Side-chain chemistry of a minibinder against the ribosome maturation protein SBDS

This site on SBDS from Rhabditida posed a mixed chemical problem. Leucine, methionine and proline offered greasy surface across strands and a neighbouring helix, but they lay among charged side chains and exposed backbone groups. A binder had to cover the nonpolar parts without leaving the polar ones short of partners.

Target sequence: MVPKLREIMKIDRAEMRLRISVEAKEAKRVHDRLKALFSSIEVEDWDQGNLEIVGLIDPGSYRAIDELMHKETKNCARMELLSLKVINEGDIEIS

Starting 68-residue binder: GPGEEELSPEAQRYIQRLLEAYLRGDYEEFKRIAREMRREVGSSPAVERFLAQLAANFLRDEAEREAQ

Structure prediction before any mutation:
């Protein structure tokens, strides 16, 4: 058995479960762009125009989310990292 | 379920520091914080996969800039 070859063929990835809240004055404007940055959305809740999204992101998308939250919502958004989740994508065979 | 880990407050603080180093592109700082985290709070399969993946993102971003 060659561990190096096995690792090349196996794909696991980590995702971050985030909770993001956006104040009503910015929520509708950033909603579509924010949702597009999530790999999956578990909760989308609107309360008096305020938006809450809970979902999973790839760590590589963290920069785009950080920029959206800080530069484009005028700091009307908050983020909390809830958990890390390992997603097993299965093996990818290389012929 | 399996493969998911809720984060202690201490672990969250370390991960936030790691993400800040990532945003700055500071791979040496990222590695130093990762070693400190392993020493101070331990590790888990979920955390190790996260660290490996974020480290890979560092290297991919660097390679893309150099190919430009």
């Amino acid at each position: 058995m060659v561990p190096k070859l096995r690792e090349i063929m196996k794909i696991d990835r980590a995702e971050m479960r985030l909770r993001i809240s956006v104040e009503a004055k910015e929520a509708k404007r950033v909603h579509d762009r924010l949702k597009a940055l999530f790999s999956s959305i578990e909760v989308e809740d609107w309360d008096q125009g305020n938006l809450e999204i809970v979902g999973l992101i790839d760590p590589g998308s963290y920069r785009a989310i950080d920029e959206l939250m800080h530069k484009e919502t005028k700091n009307c958004a908050r983020m909390e990292l809830l958990s890390l989740k390992v997603i097993n994508e299965g093996d990818i065979e290389i012929s | 379920g399996p493969g998911e880990e809720e984060l202690s407050p201490e672990a969250q603080r370390y991960i936030q520091r790691l993400l800040e180093a990532y945003l700055r592109g500071d791979y040496e700082e990222f590695k130093r914080i990762a070693r400190e985290m392993r020493r101070e709070v331990g590790s888990s399969p979920a955390v190790e996969r996260f660290l490996a993946q974020l480290a890979a993102n560092f290297l991919r971003d660097e390679a893309e800039r150099e190919a430009q």

All structures and outcomes here came from a structure prediction model, and none was checked by experiment. The binder began by touching the target with its N-terminal loop and its first and third helices. Each step was built on the parent sequence, meaning the best design up to that point, and compared with it.

The first step, leucine 19 to proline, conferred greatly diminished predicted binding. In the binder's first helix, Leu19 had rested against the target's Met16 and Tyr62. The variant could not be placed reliably on the target, but proline lacks a backbone NH and probably disturbed the helix as well as removing nonpolar bulk. The leucine stayed.

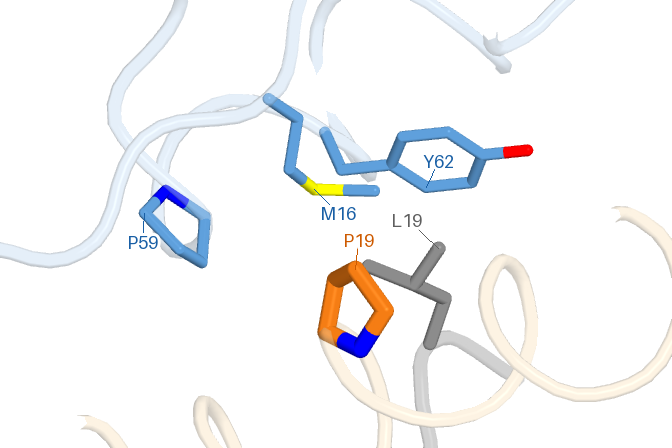
Leucine 19 to proline near target Met16, Pro59 and Tyr62, with the old side chain gray, the new one orange and target residues blue. The close-ups each come from a single predicted structure, whose polar contacts are dashed; the description keeps to bonds found in a majority of the models.

After glutamate 6 to leucine, the modelled binder held on about as tightly as the parent. Both side chains at this loop position only grazed the target's Leu82 and Ser83, so the leucine apparently had little to bury against. Binder Tyr22 picked up contact with target Arg63, but the substitution was not kept.

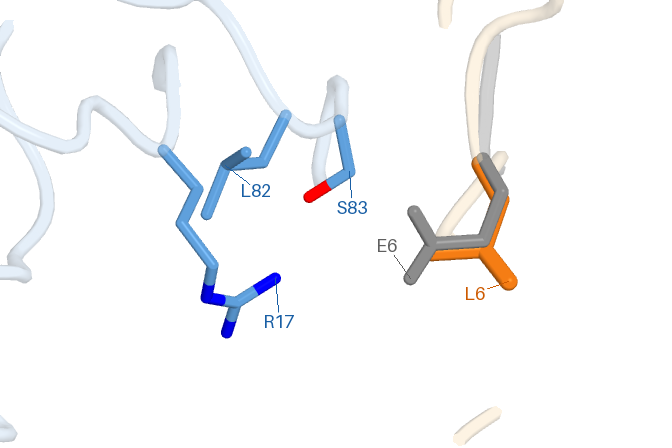
Glutamate 6 to leucine near target Arg17, Leu82 and Ser83.

For the variant combining glycine 3 to leucine with leucine 19 to valine, predicted binding strength shrank. Loop residue 3 kept its backbone hydrogen bond to target Val86, and Val19 still met target Met16 and Tyr62. However, the binder shifted, its Leu23 leaving target Asp66 and its Arg49 leaving target Asp12. Valine's shorter reach might explain this, though neither substitution was tested alone. Both were dropped.

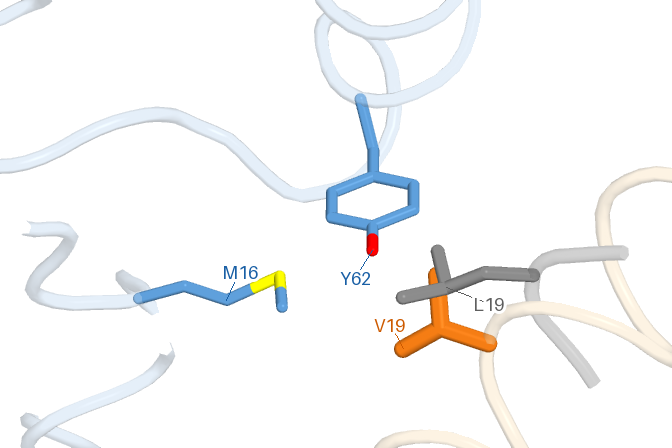
Leucine 19 to valine with target Met16 and Tyr62.

When the binder took on leucine 23 to glutamate, its computed engagement was impaired. Leu23, in the first helix, had lain across the target's Tyr62, Arg63 and Asp66. Glutamate still touched the first two but brought a negative charge close to Asp66, and the backbone hydrogen bonds from binder residues 22 and 23 to Arg63 disappeared. Repulsion probably outweighed any attraction to the arginine, and the parent stood.

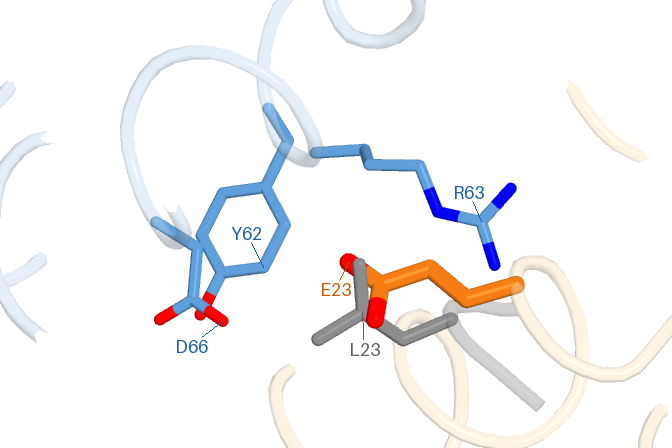
Leucine 23 to glutamate with target Tyr62, Arg63 and Asp66.

Judged against the parent, leucine 54 to tyrosine gave weaker predicted binding. Leu54, in the third helix, had only brushed target Pro59. Tyrosine reached both Met16 and Pro59 of the target and hydrogen bonded to the proline's backbone, but binder Phe50 lost its own contact with Pro59. The new ring may have crowded a well-placed neighbour, and it was discarded.

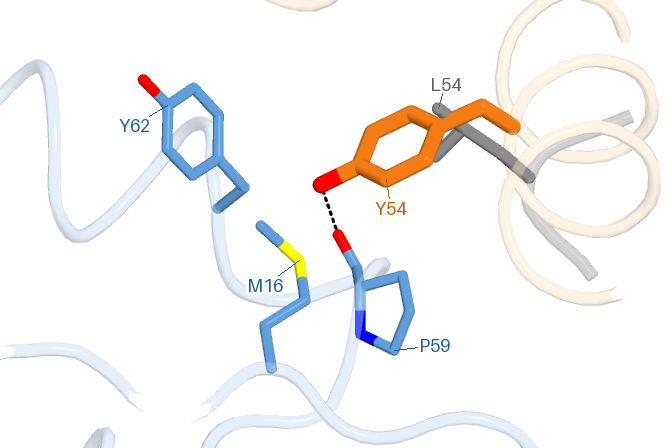
Leucine 54 to tyrosine near target Met16, Pro59 and Tyr62.

After glutamine 12 to tryptophan together with arginine 49 to asparagine, the binder was predicted to hold on more loosely. In the first helix, Trp12 traded a hydrogen bond to the backbone of target Leu81 for packing along Leu81, Leu82 and Ser83, while binder Leu7 lost touch with Leu81 and Ser83. In the third helix, Asn49 still lay on target Asp12, Arg13 and Ala14 but lacked arginine's hydrogen bond to the Asp12 backbone. Either change could have been responsible, and neither was kept.

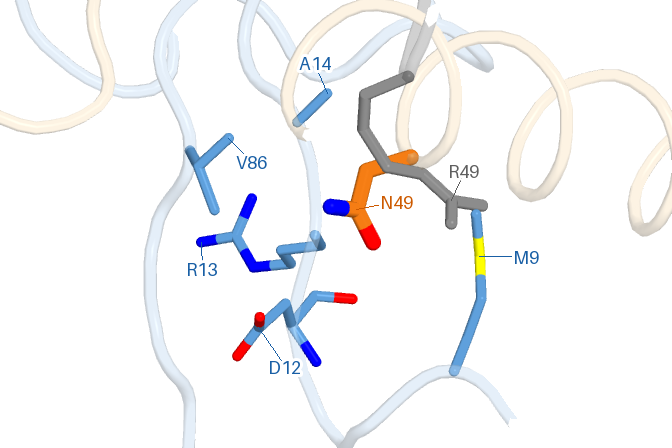
Arginine 49 to asparagine near target Met9, Asp12, Arg13, Ala14 and Val86.

For the glutamine 12 to phenylalanine variant, modelled binding strength persisted. Like tryptophan, the ring gave up the hydrogen bond and covered target Leu81, Leu82 and Ser83, and binder Leu7 again lost contacts there. It seemed to take over surface that the binder had already been using, an even trade that left glutamine in place.

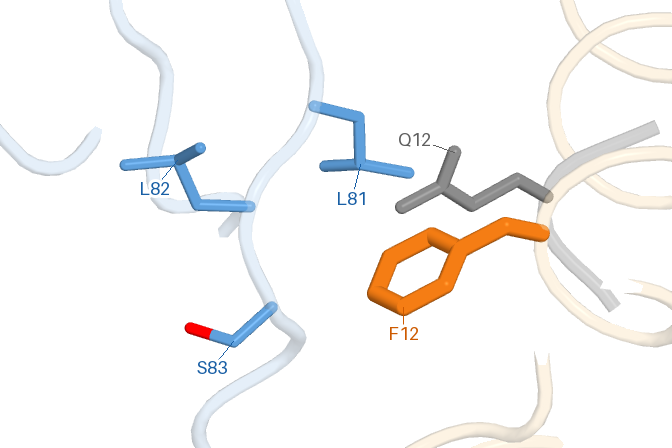
Glutamine 12 to phenylalanine with target Leu81, Leu82 and Ser83.

With glycine 3 to asparagine, predicted engagement was preserved. The backbone hydrogen bond to target Val86 survived, and the new side chain touched that valine, while binder Arg49 lost its bond to the target's Asp12 backbone. Main-chain pairing needs no particular side chain, which probably explained the tolerance. Glycine was retained.

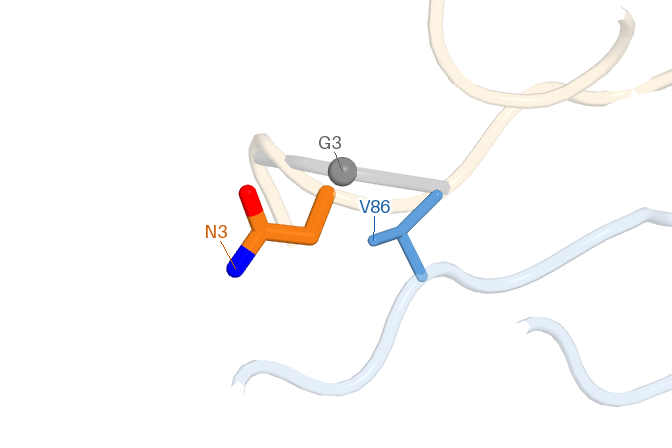
Glycine 3 to asparagine with target Val86.

Relative to the parent, glutamate 6 to arginine conferred no real change in computed binding. Arginine, too, merely skimmed target Leu82 and Ser83, and binder Arg49 again let go of the target's Asp12 backbone. Acidic, nonpolar and basic residues had now performed alike, suggesting that position 6 mostly faced solvent. The parent was unchanged.

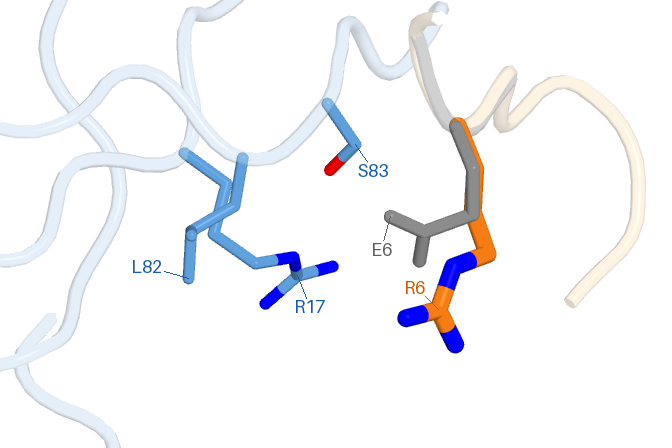
Glutamate 6 to arginine near target Arg17, Leu82 and Ser83.

After glutamine 53 to histidine, the modelled grip was looser than the parent's. From the third helix, Gln53 had packed against target Arg13, Ala14 and Pro59 and hydrogen bonded to Asp58 and the Ala14 backbone. Histidine kept only the Pro59 contact, and binder Arg49 also lost some of its hold. A rigid ring presumably could not match the reach of glutamine's flexible amide, so it was not adopted.

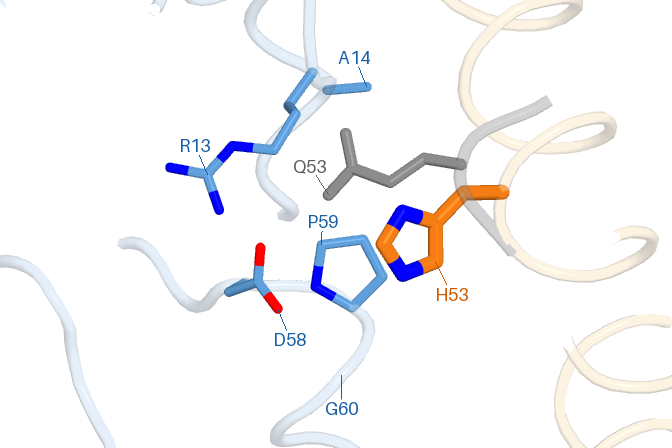
Glutamine 53 to histidine near target Arg13, Ala14, Asp58, Pro59 and Gly60.

For the leucine 19 to tyrosine variant, predicted binding strength shrank sharply. No trustworthy complex emerged, so new contacts could not be read. Tyrosine suits a helix far better than proline does, so the likelier trouble was fitting a large, polar-tipped ring where leucine had met target Met16 and Tyr62. Leucine again stayed.

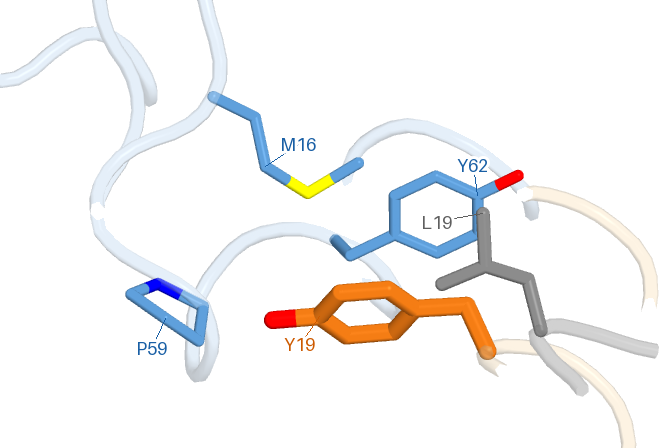
Leucine 19 to tyrosine near target Met16, Pro59 and Tyr62.

When the binder took on glutamine 12 to histidine and arginine 49 to leucine, its predicted engagement was enhanced. His12 maintained the hydrogen bond to the backbone of target Leu81. Leu49 gave up the bond to the target's Asp12 backbone but still covered Asp12, Arg13 and Ala14 and now reached Val86. Added nonpolar contact and removal of a positive charge beside target Arg13 were plausible reasons, although histidine's share could not be separated. This pair became the parent sequence.

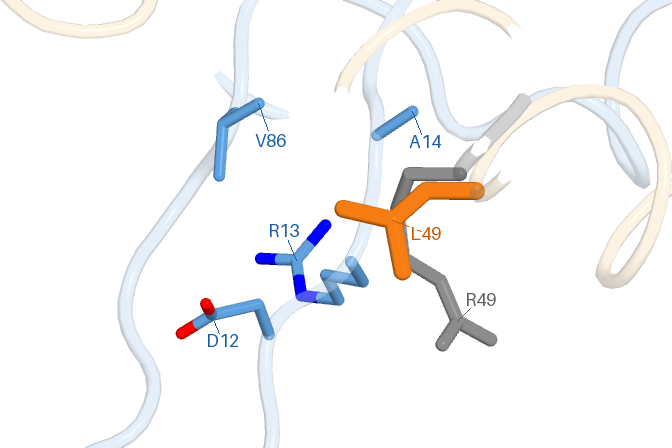
Arginine 49 to leucine with target Asp12, Arg13, Ala14 and Val86.

Judged against that new parent, leucine 49 to tyrosine with asparagine 57 to serine left computed binding about level. Tyr49 covered the same target residues and added a hydrogen bond to Asp12. In the third helix, Ser57 hydrogen bonded to the backbone of target Gly60, which asparagine had simply touched. Exposed hydrogen bonds compete with water, perhaps explaining the lack of gain. Neither substitution was carried forward.

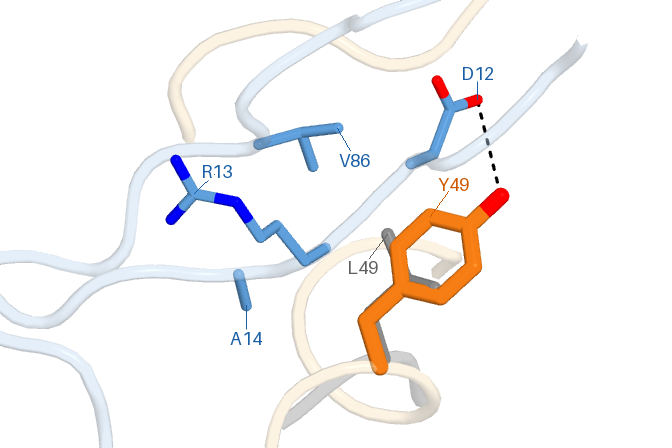
Leucine 49 to tyrosine with target Asp12, Arg13, Ala14 and Val86.

After glutamate 5 to glycine, the binder was expected to hold about as tightly as the parent. This loop residue paired with target Leu84 through its backbone, and glycine did the same. Nearby, binder Glu4 gained contact with target Lys85 while binder Leu7 lost Leu84. The side chain appeared dispensable, but with nothing gained, glutamate remained.

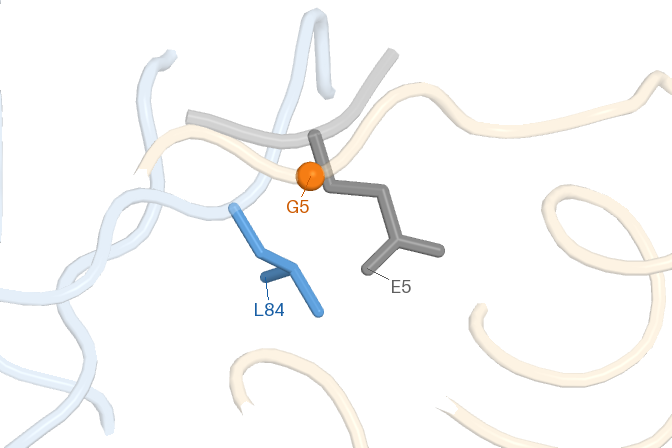
Glutamate 5 to glycine with target Leu84.

For the leucine 23 to phenylalanine variant, modelled binding strength fell steeply. The ring touched target Gly60 and Arg63, abandoning leucine's contacts with Tyr62 and Asp66, and the backbone bonds from binder residues 22 and 23 to Arg63 were lost, as with glutamate. Being hydrophobic was apparently not enough, and leucine's shape seemed to matter too. The parent stood.

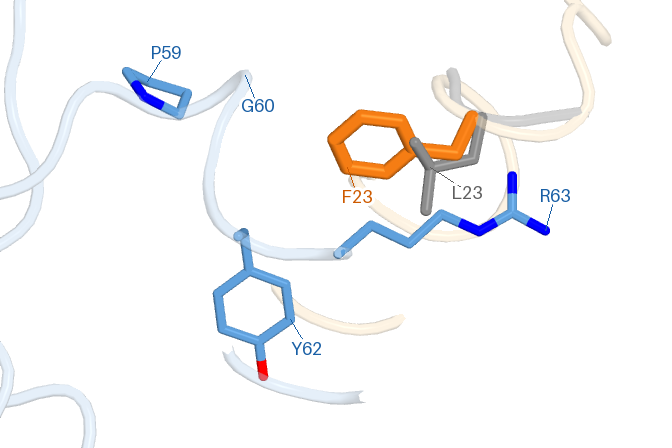
Leucine 23 to phenylalanine near target Pro59, Gly60, Tyr62 and Arg63, with the old binder laid onto the new pose.

With valine 47 to glutamine and leucine 49 to isoleucine, predicted engagement was preserved. Position 47, in the third helix, hardly reached target Leu84 either way. Ile49 covered target Asp12, Arg13, Ala14 and Val86 as leucine had, though binder Leu54 slipped off target Pro59. That patch seemed to accept several largely nonpolar shapes. The pair was not kept.

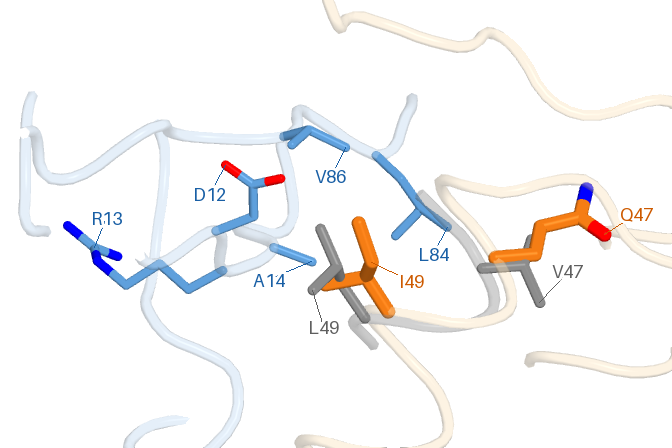
Leucine 49 to isoleucine and valine 47 to glutamine near target Asp12, Arg13, Ala14, Leu84 and Val86.

Judged against the parent, asparagine 57 to aspartate conferred improved predicted binding. Where asparagine had touched target Gly60, aspartate formed a salt bridge with target Arg63. Binder Tyr22 gained a hydrogen bond to that arginine and binder Gln53 one to target Asp58, while binder Leu23 lost its backbone bond to Arg63. The two side chains are nearly the same size, so charge was the likely cause. The substitution was kept.

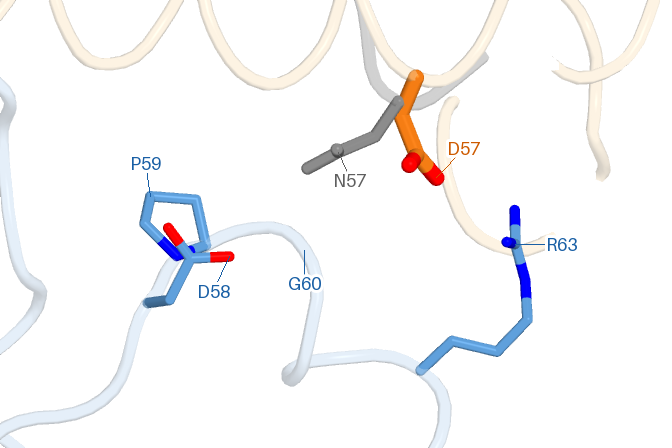
Asparagine 57 to aspartate near target Asp58, Pro59, Gly60 and Arg63.

The best design overall therefore carried His12, Leu49 and Asp57. It was predicted to bind far better than the starting binder, with a confidently modelled interface.

Final binder: GPGEEELSPEAHRYIQRLLEAYLRGDYEEFKRIAREMRREVGSSPAVELFLAQLAADFLRDEAEREAQ

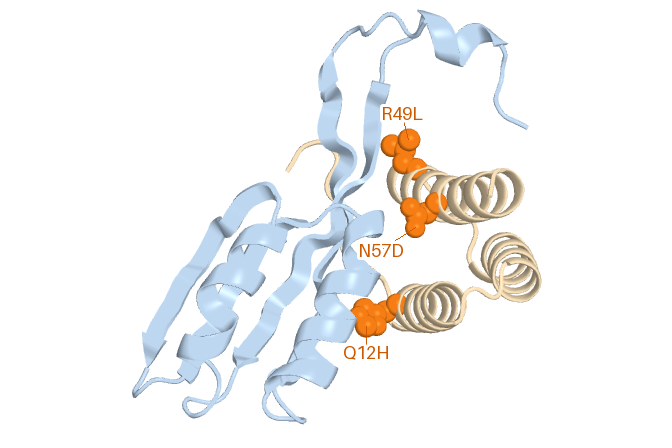
The final complex, with the target pale blue, the binder pale orange and side chains that differ from the start as orange spheres.

For this target, the predictions favored leucine at binder positions 19 and 23, against the target's Met16, Tyr62 and Arg63, with binder Phe50 left undisturbed on target Met16, Pro59 and Leu84. They favored glutamine at 53 for bonding to target Ala14 and Asp58, and aspartate at 57 facing target Arg63. A largely nonpolar residue at 49, reaching target Val86, did well alongside histidine at 12, which bonded to the target's Leu81 backbone. Binder residues 3 and 5 paired with the target strand through their backbones and, like position 6, tolerated other side chains. The predictions argued against proline at 19, the aromatic rings tried at 19, 23 and 54, histidine at 53, and a negative charge beside target Asp66.